The starting design is a 63-residue minibinder that sits against a FecR protein domain-containing protein from Erythrobacteraceae, pairing its own β-strands with those of the target.

Target sequence, possibly one domain of the protein: MQKIWLLVAALLAMVAQPAFANEIGRVKNVTSEGVNIIRAGDRIQATSGLQLFEGDIVETTRSGRVGITFIDDTRIAVAPGSRMIISRYSFDRARRTGASEMNVERGKVGVDSGQLSSTGNMRFRAGSSTLGVAGTHFIIEVDA

Starting design: NHDPYEPRWTPSFLPDGRAILIAEFYDKDGRFVRFYFYLEPGQTFEPEIEHQGRTLRGTVKAQ

Structure prediction before any mutation:
Amino acid sequence: MQKIWLLVAALLAMVAQPAFANEIGRVKNVTSEGVNIIRAGDRIQATSGLQLFEGDIVETTRSGRVGITFIDDTRIAVAPGSRMIISRYSFDRARRTGASEMNVERGKVGVDSGQLSSTGNMRFRAGSSTLGVAGTHFIIEVDA
Amino acid sequence: NHDPYEPRWTPSFLPDGRAILIAEFYDKDGRFVRFYFYLEPGQTFEPEIEHQGRTLRGTVKAQ
Repeated sequence: MQKIWLLVAALLAMVAQPAFANEIGRVKNVTSEGVNIIRAGDRIQATSGLQLFEGDIVETTRSGRVGITFIDDTRIAVAPGSRMIISRYSFDRARRTGASEMNVERGKVGVDSGQLSSTGNMRFRAGSSTLGVAGTHFIIEVDA
Repeated sequence: NHDPYEPRWTPSFLPDGRAILIAEFYDKDGRFVRFYFYLEPGQTFEPEIEHQGRTLRGTVKAQ
């Protein structure tokens, strides 16, 4: 009985592990409601510890708020009434290389830049404009 | 007579002496866009904003 559970756990770990290799960040602080991740057309309720991937869309209602920590230690706080697309994200921790593009379609995000900011390849889109990151702390606001 | 399509750069100060640089403009679809940059004392700040096909750069040093 106990050895069978260990074998099942090992098999599940072997099959389910690709998400760890491709994770780009995690949800940290999040309100109990009003925060969803849109992934490949699926709507996933954001909870603390939820893994995030390139291509995810972070969406908050008027009551939702979420903090995200990326693998380069960039932290993004997404305010109520916001929509942000993680359009591109890669970071090689060992080489300290990578790139990112976050598209803030509406609302407000606060950014505490991590190691990607020193690469020269960290970008944010806001409306029809693109910001190349050279600072460590900034807020992006897009009104409709 | 500020061009609404060019970033308007507005410095401000927080009560603790840090500086905020604010860039404000409208995009081509009429959306209002605002960036807030928090500057440490002595920080040189050179944001690069690509706006409507043009690259805009500013240089600000917080005192």

The binder's strand 3 makes backbone hydrogen bonds with the target from His137 to Asp143, while strand 5 pairs with the target's Thr130 and Gly132. The binder's Phe35 and Phe37 rest on a hydrophobic patch around target Leu131. Throughout, residues numbered above 100 belong to the target and the rest to the binder.

Every structure and effect on binding here comes from computation, not experiment. Each step is compared with the incumbent, the best design so far, and only favorable steps are carried forward.

## Step 1: E48D

Problem. Glu48, in strand 5, pairs with target Gly132 through its backbone. What happens when E48D shortens the side chain?

Solution. The change is computed to be neutral. Aspartate keeps the backbone bond, which probably depends little on side-chain length, although Phe45 loses touch with target Gly135.

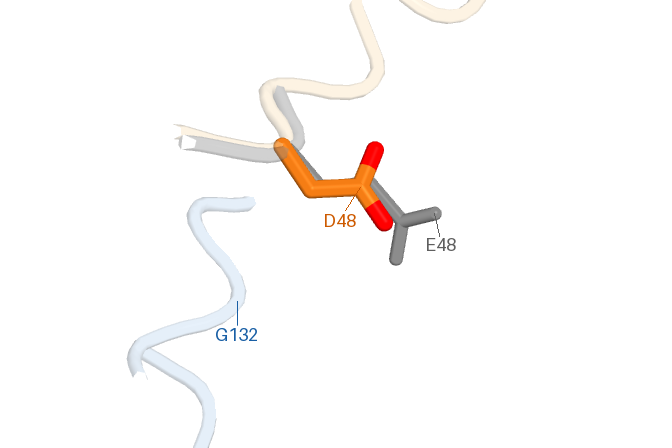
E48D beside target Gly132, with the old side chain gray, the new one orange and the target blue. Only one of the repeated predictions is pictured each time, with dashes for its possible hydrogen bonds; the description keeps to bonds found in a majority of the models.

## Step 2: F25T

Problem. In strand 2, Phe25 lies against target Ser129. How does the small, polar replacement F25T fare?

Solution. Predicted binding is about the same. Thr25 hydrogen-bonds to Ser129 and Gln52 pairs with target Ser128, while Asp27 and Arg31 lose hydrogen bonds to the target backbone. Gains and losses may cancel.

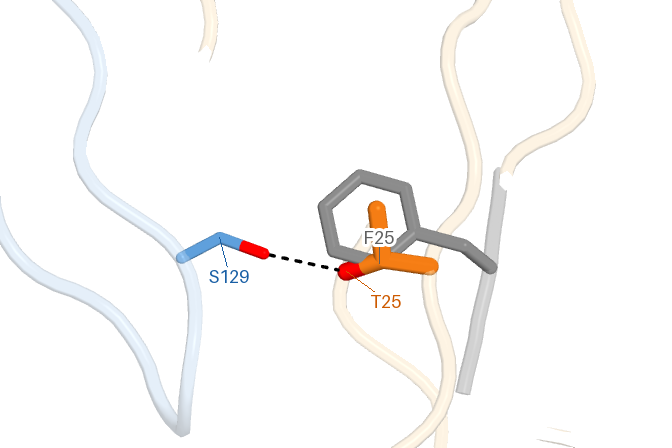
F25T beside target Ser129.

## Step 3: Y38M

Problem. Tyr38, in strand 3, pairs with target His137 and leans on both His137 and Ile139. Does it matter if Y38M removes the ring?

Solution. The computed effect is negligible. Methionine gives up the packing but retains the backbone pairing, which may be enough here.

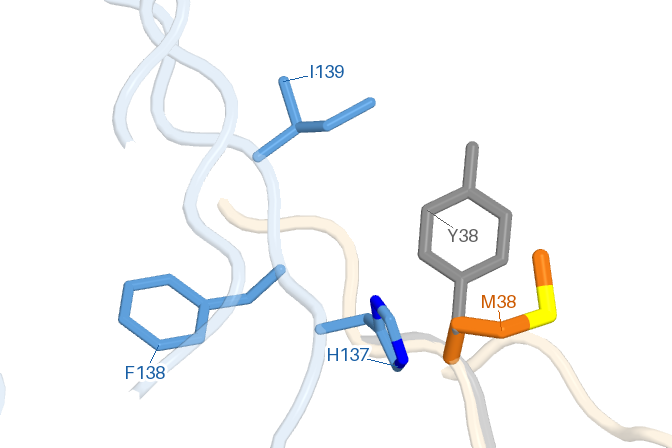
Y38M with target His137, Phe138 and Ile139.

## Step 4: Y36T

Problem. Tyr36, midway along strand 3, pairs with target Ile139, rests against it and hydrogen-bonds to Glu141. What follows from Y36T?

Solution. This change is computed to be favorable and enters the incumbent. Only the backbone pairing survives, so the contacts do not explain the gain. Threonine is β-branched and suits extended strands, so it may steady the pairing itself.

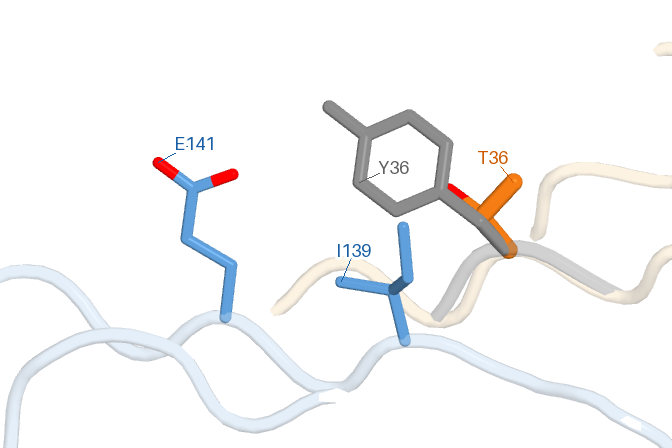
Y36T with target Ile139 and Glu141.

## Step 5: R31N

Problem. Arg31, early in strand 3, hydrogen-bonds to the backbone of target Glu105. What does R31N do by removing length and charge?

Solution. It is computed to make little difference. Asn31 touches target Ala144 instead, which suggests that the bond to Glu105 is dispensable.

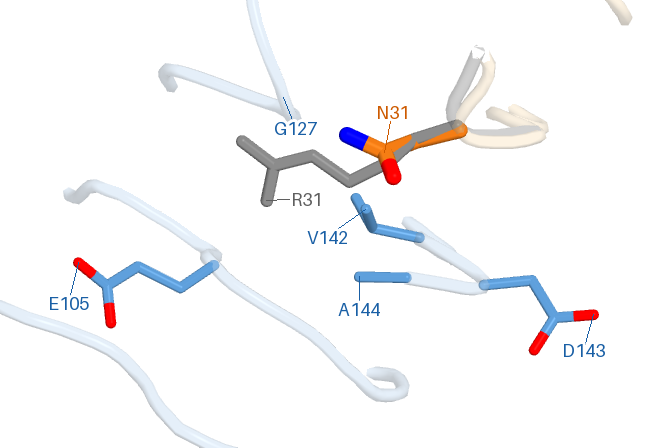
R31N with target Glu105, Val142 and Ala144.

## Step 6: Y38F and H51N

Problem. Tyr38 covers target His137 and Ile139, and His51, in strand 5, hydrogen-bonds to target Ser129. How do Y38F and H51N fare together?

Solution. The pair is computed to be strongly favorable, and both changes are kept. Phe38 preserves the tyrosine's contacts, and Asn51 sits against Ser129 without the hydrogen bond. Asp27 gains a bond to target Ser128, while Val33 leaves target Ala126. Shedding a hydroxyl near Ile139 may help, as may a smaller residue near Ser129, but neither change can be credited alone.

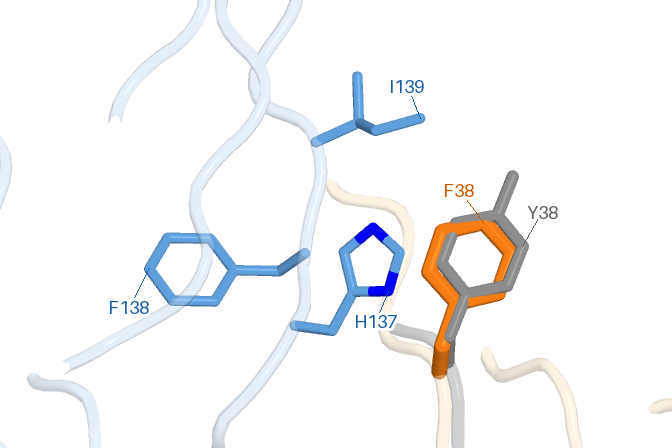
Y38F with target His137, Phe138 and Ile139.

## Step 7: R31K and F37Y

Problem. Arg31 now contacts target Glu105 and Val142, while Phe37, in strand 3, rests on target Leu131 and Phe138. What comes of R31K with F37Y?

Solution. Together they are computed to be unfavorable. Lys31 keeps only Val142 and Tyr37 only Phe138, although Asn51 gains a hydrogen bond to target Ser129. Since position 31 has already tolerated a change, the likelier cause is the new hydroxyl at a hydrophobic patch.

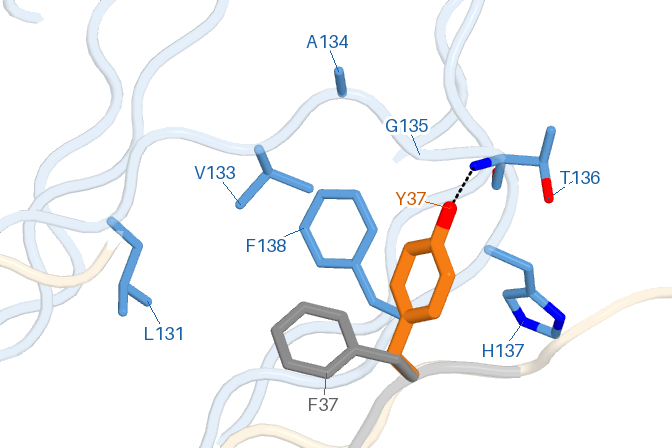
F37Y with target Leu131 and the stretch from Val133 to Phe138.

## Step 8: F35W and F37Y

Problem. Phe35, also in strand 3, nestles among target Ala126, Leu131 and Ile140, and Phe37 spans Leu131 and Phe138. How does this surface receive the larger aromatics of F35W and F37Y?

Solution. The computed result is unfavorable. Trp35 retains only Leu131, Tyr37 retains only Phe138, and Phe45 comes away from target Ala134 and Gly135. The patch may fit phenylalanine too closely to accept extra bulk or polarity, though the two changes cannot be separated.

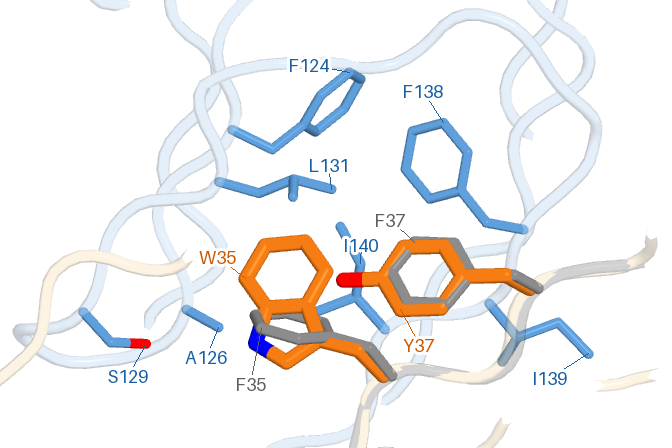
F35W and F37Y with target Ala126, Leu131, Phe138 and Ile140.

## Step 9: F35E and N51D

Problem. Phe35 touches target Ala126, Leu131 and Ile140, and Asn51 touches Ser129. What if F35E and N51D make both positions acidic?

Solution. This step is computed to be strongly unfavorable. The binder can no longer be placed reliably, so its new contacts are unknown. Burying a charge among hydrophobic residues is a plausible cause, but Asp51 may contribute.

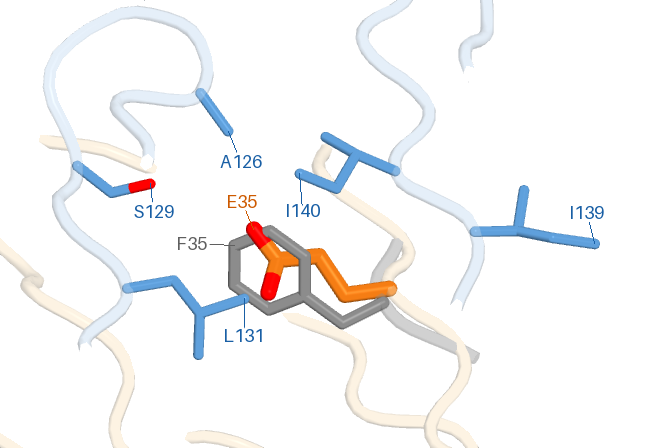
F35E laid onto the earlier design's pose, with target Ala126, Leu131 and Ile140.

## Step 10: R31N and F45L

Problem. Arg31 reaches target Glu105 and Val142, and Phe45, in strand 4, lies on the target loop at Ala134 and Gly135. Where does R31N with F45L leave the design?

Solution. It is computed to be about level with the incumbent. Asn31 meets target Ala144, and Leu45 only grazes Gly135. The ring's contact with this loop appears to be worth little.

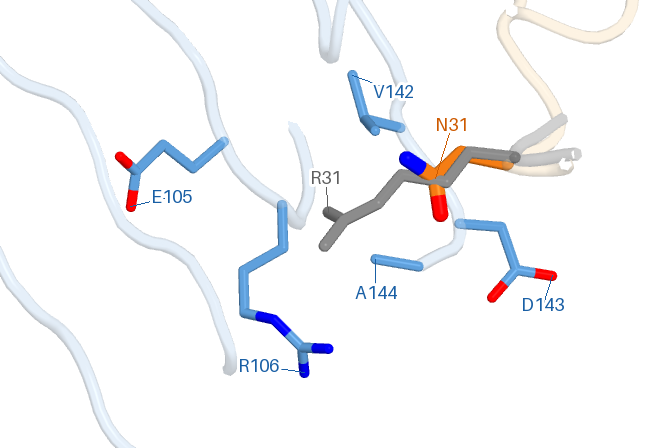
R31N with target Glu105, Val142 and Ala144.

## Step 11: R31N

Problem. With Phe45 left in place, what does R31N alone do to a design whose Arg31 contacts target Glu105 and Val142?

Solution. Again the computed effect is neutral, and again Asn31 settles on target Ala144. This suggests that F45L is also roughly neutral in the previous step.

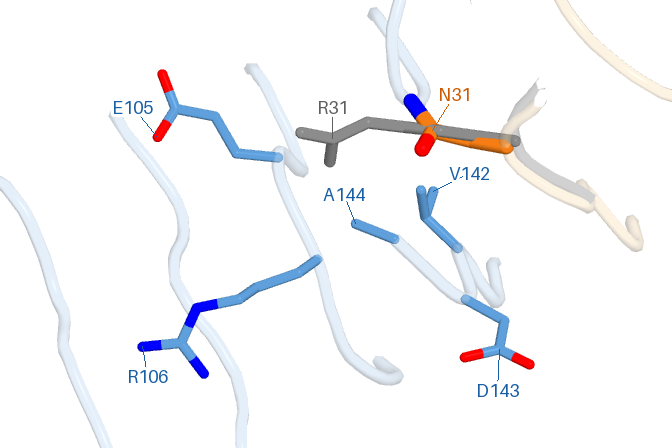
R31N with target Glu105, Arg106 and Val142 to Ala144.

## Step 12: F45V

Problem. Phe45 still lies against target Ala134 and Gly135. How does F45V compare?

Solution. Valine is computed to be favorable and joins the incumbent. Like leucine, it scarcely reaches Gly135, so contacts do not tell the two apart. Unlike leucine or phenylalanine, it is β-branched, which may help strand 4 hold its shape.

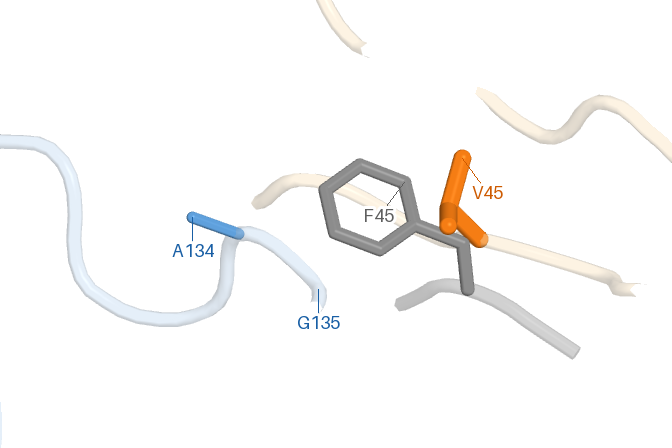
F45V with target Ala134 and Gly135.

## Step 13: R31H

Problem. In this incumbent, Arg31 lies along target Val142 and Asp143. What does R31H bring?

Solution. No appreciable difference is computed. His31 touches Asp143 and hydrogen-bonds to it but leaves Val142, apparently an even trade.

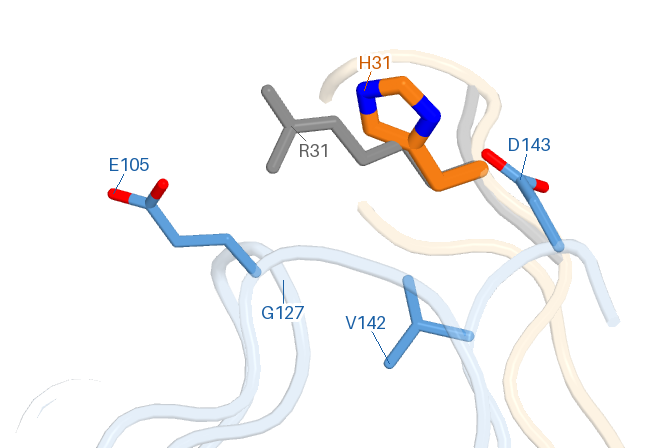
R31H with target Val142 and Asp143.

## Step 14: F25L

Problem. Phe25 remains against target Ser129. What happens when F25L removes the ring but keeps the position hydrophobic?

Solution. The change is computed to be neutral. Leu25 hardly meets Ser129, while Asn51 gains a hydrogen bond to that serine and Arg31 reaches target Gly127. With threonine also tolerated, the ring seems optional.

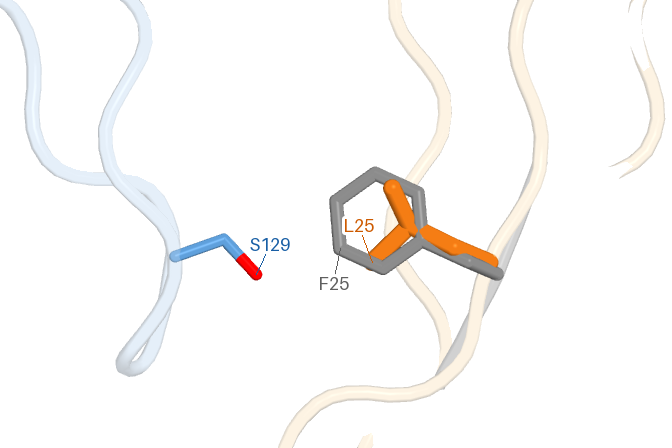
F25L beside target Ser129.

## Step 15: R34K and P47A

Problem. Arg34, in strand 3, holds target Glu141 through backbone pairing, packing and a salt bridge. Pro47, in a loop, only brushes target Leu131 and Val133. What do R34K and P47A do together?

Solution. The combination is computed to be unfavorable. Lys34 keeps all of arginine's interactions, and Ala47 remains marginal. New contacts form at target Gly135 and Thr136, while Phe37 loses target Ala134. These shifts offer no clear explanation; a looser loop without proline or a poorer salt bridge could be responsible.

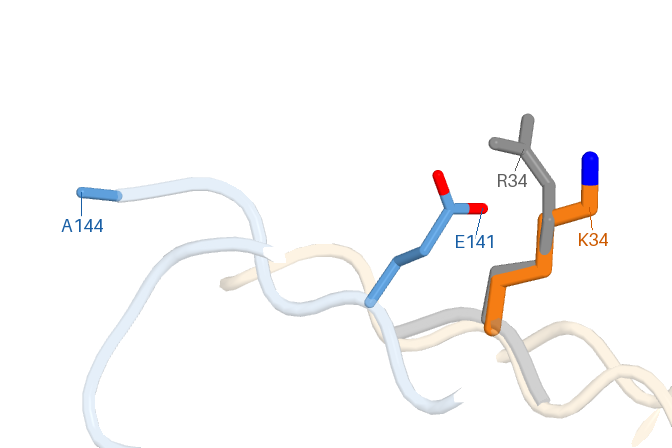
R34K with target Glu141 and Ala144.

## Step 16: F38L

Problem. Phe38 pairs with target His137 and lays its ring over His137 and Ile139. What is the effect of F38L?

Solution. Leucine is computed to be unfavorable. It keeps the His137 contacts and loses Ile139. Yet methionine loses Ile139 at no evident cost in step 3, so that loss alone is an insufficient explanation.

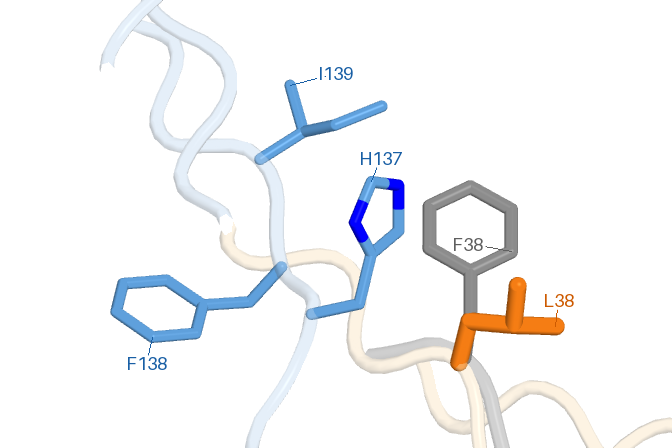
F38L with target His137, Phe138 and Ile139.

## Step 17: T36Y

Problem. Thr36 meets target Ile139 only through the backbone. With other positions now changed, how does T36Y fare?

Solution. The return to tyrosine is computed to be strongly unfavorable. Tyr36 regains its packing with Ile139 and its hydrogen bond to target Glu141, but Arg34 loses its packing against Glu141, and Arg31 against target Asp143. Tyrosine may crowd Arg34 or support the strand less well. As in step 4, the residue with richer contacts does worse.

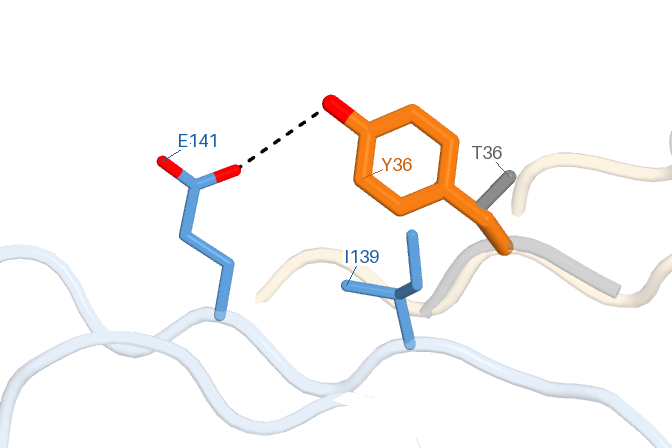
T36Y with target Ile139 and Glu141.

## Step 18: L56F

Problem. Leu56, in strand 6, has no consistent contact with the target. What does L56F do?

Solution. The change is computed to be favorable and is carried forward. Phe56 makes no steady contact either, but Glu48 now rests against target Val133, while Phe32 loses a backbone hydrogen bond to target Asp143. The effect is presumably indirect, perhaps through packing within the binder.

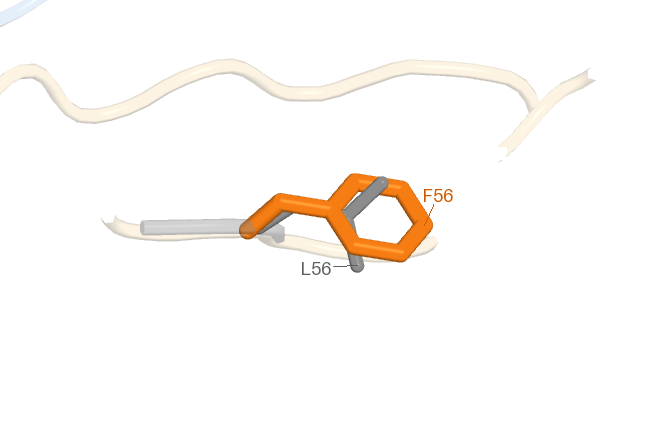
L56F, with no target residue close enough to be drawn.

## Step 19: R31N and F38S

Problem. Arg31 touches target Val142, and Phe38 covers target His137 and Ile139. What results from R31N with F38S?

Solution. The pair is computed to be neutral, so the incumbent stands. Asn31 touches both Val142 and target Ala144, while Ser38 keeps only the backbone pairing. Either Asn31 compensates or the ring is dispensable here; the contacts do not explain why serine is tolerated when leucine is not.

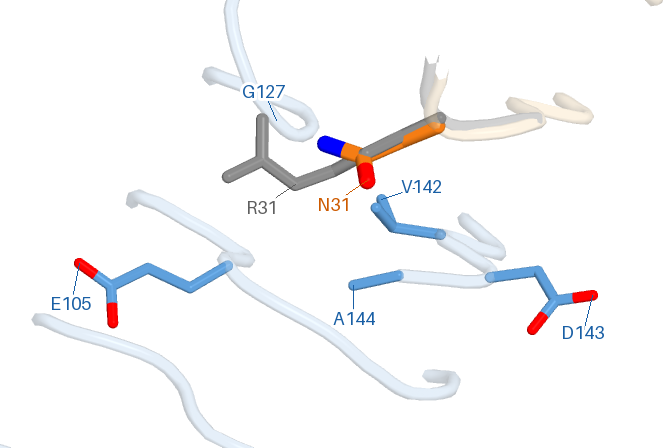
R31N with target Val142, Asp143 and Ala144.

## What the target wants

The best design carries Y36T, Y38F, F45V, H51N and L56F. Its interface is modelled with confidence, and its predicted binding is far better than that of the start.

Final design: NHDPYEPRWTPSFLPDGRAILIAEFYDKDGRFVRFTFFLEPGQTVEPEIENQGRTFRGTVKAQ

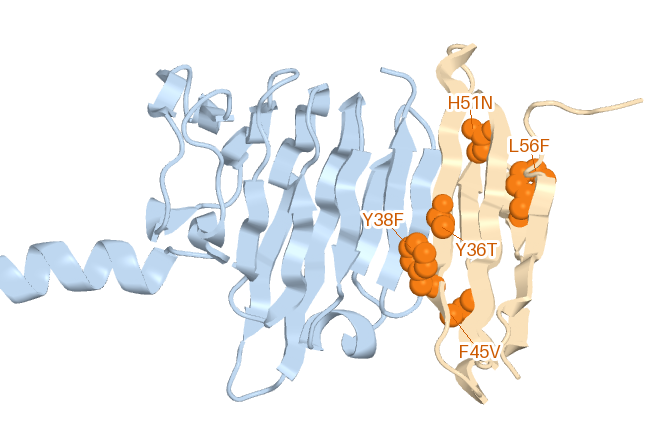
The final complex, with the target pale blue, the binder pale orange and the side chains that differ from the start as orange spheres.

The predictions favor a binder built on strand pairing: positions 32, 34, 36 and 38 run along the target from Asp143 to His137, and positions 48 and 50 along Val133 to Thr130. They favor phenylalanines at 35 and 37 over the target's Ala126, Leu131, Phe138 and Ile140, along with Arg34 opposite target Glu141 and proline at 47, although all these preferences rest on paired changes.

Small β-branched residues are preferred at 36 and 45, and phenylalanine at 56, away from the interface. Phe38 and Asn51 are favored as a pair, though position 38 does not always need a ring. Positions 25 and 31 appear permissive. The predictions argue against tyrosine at 36, leucine at 38, and combinations that bring charge, a hydroxyl or extra bulk to the hydrophobic patch around target Leu131.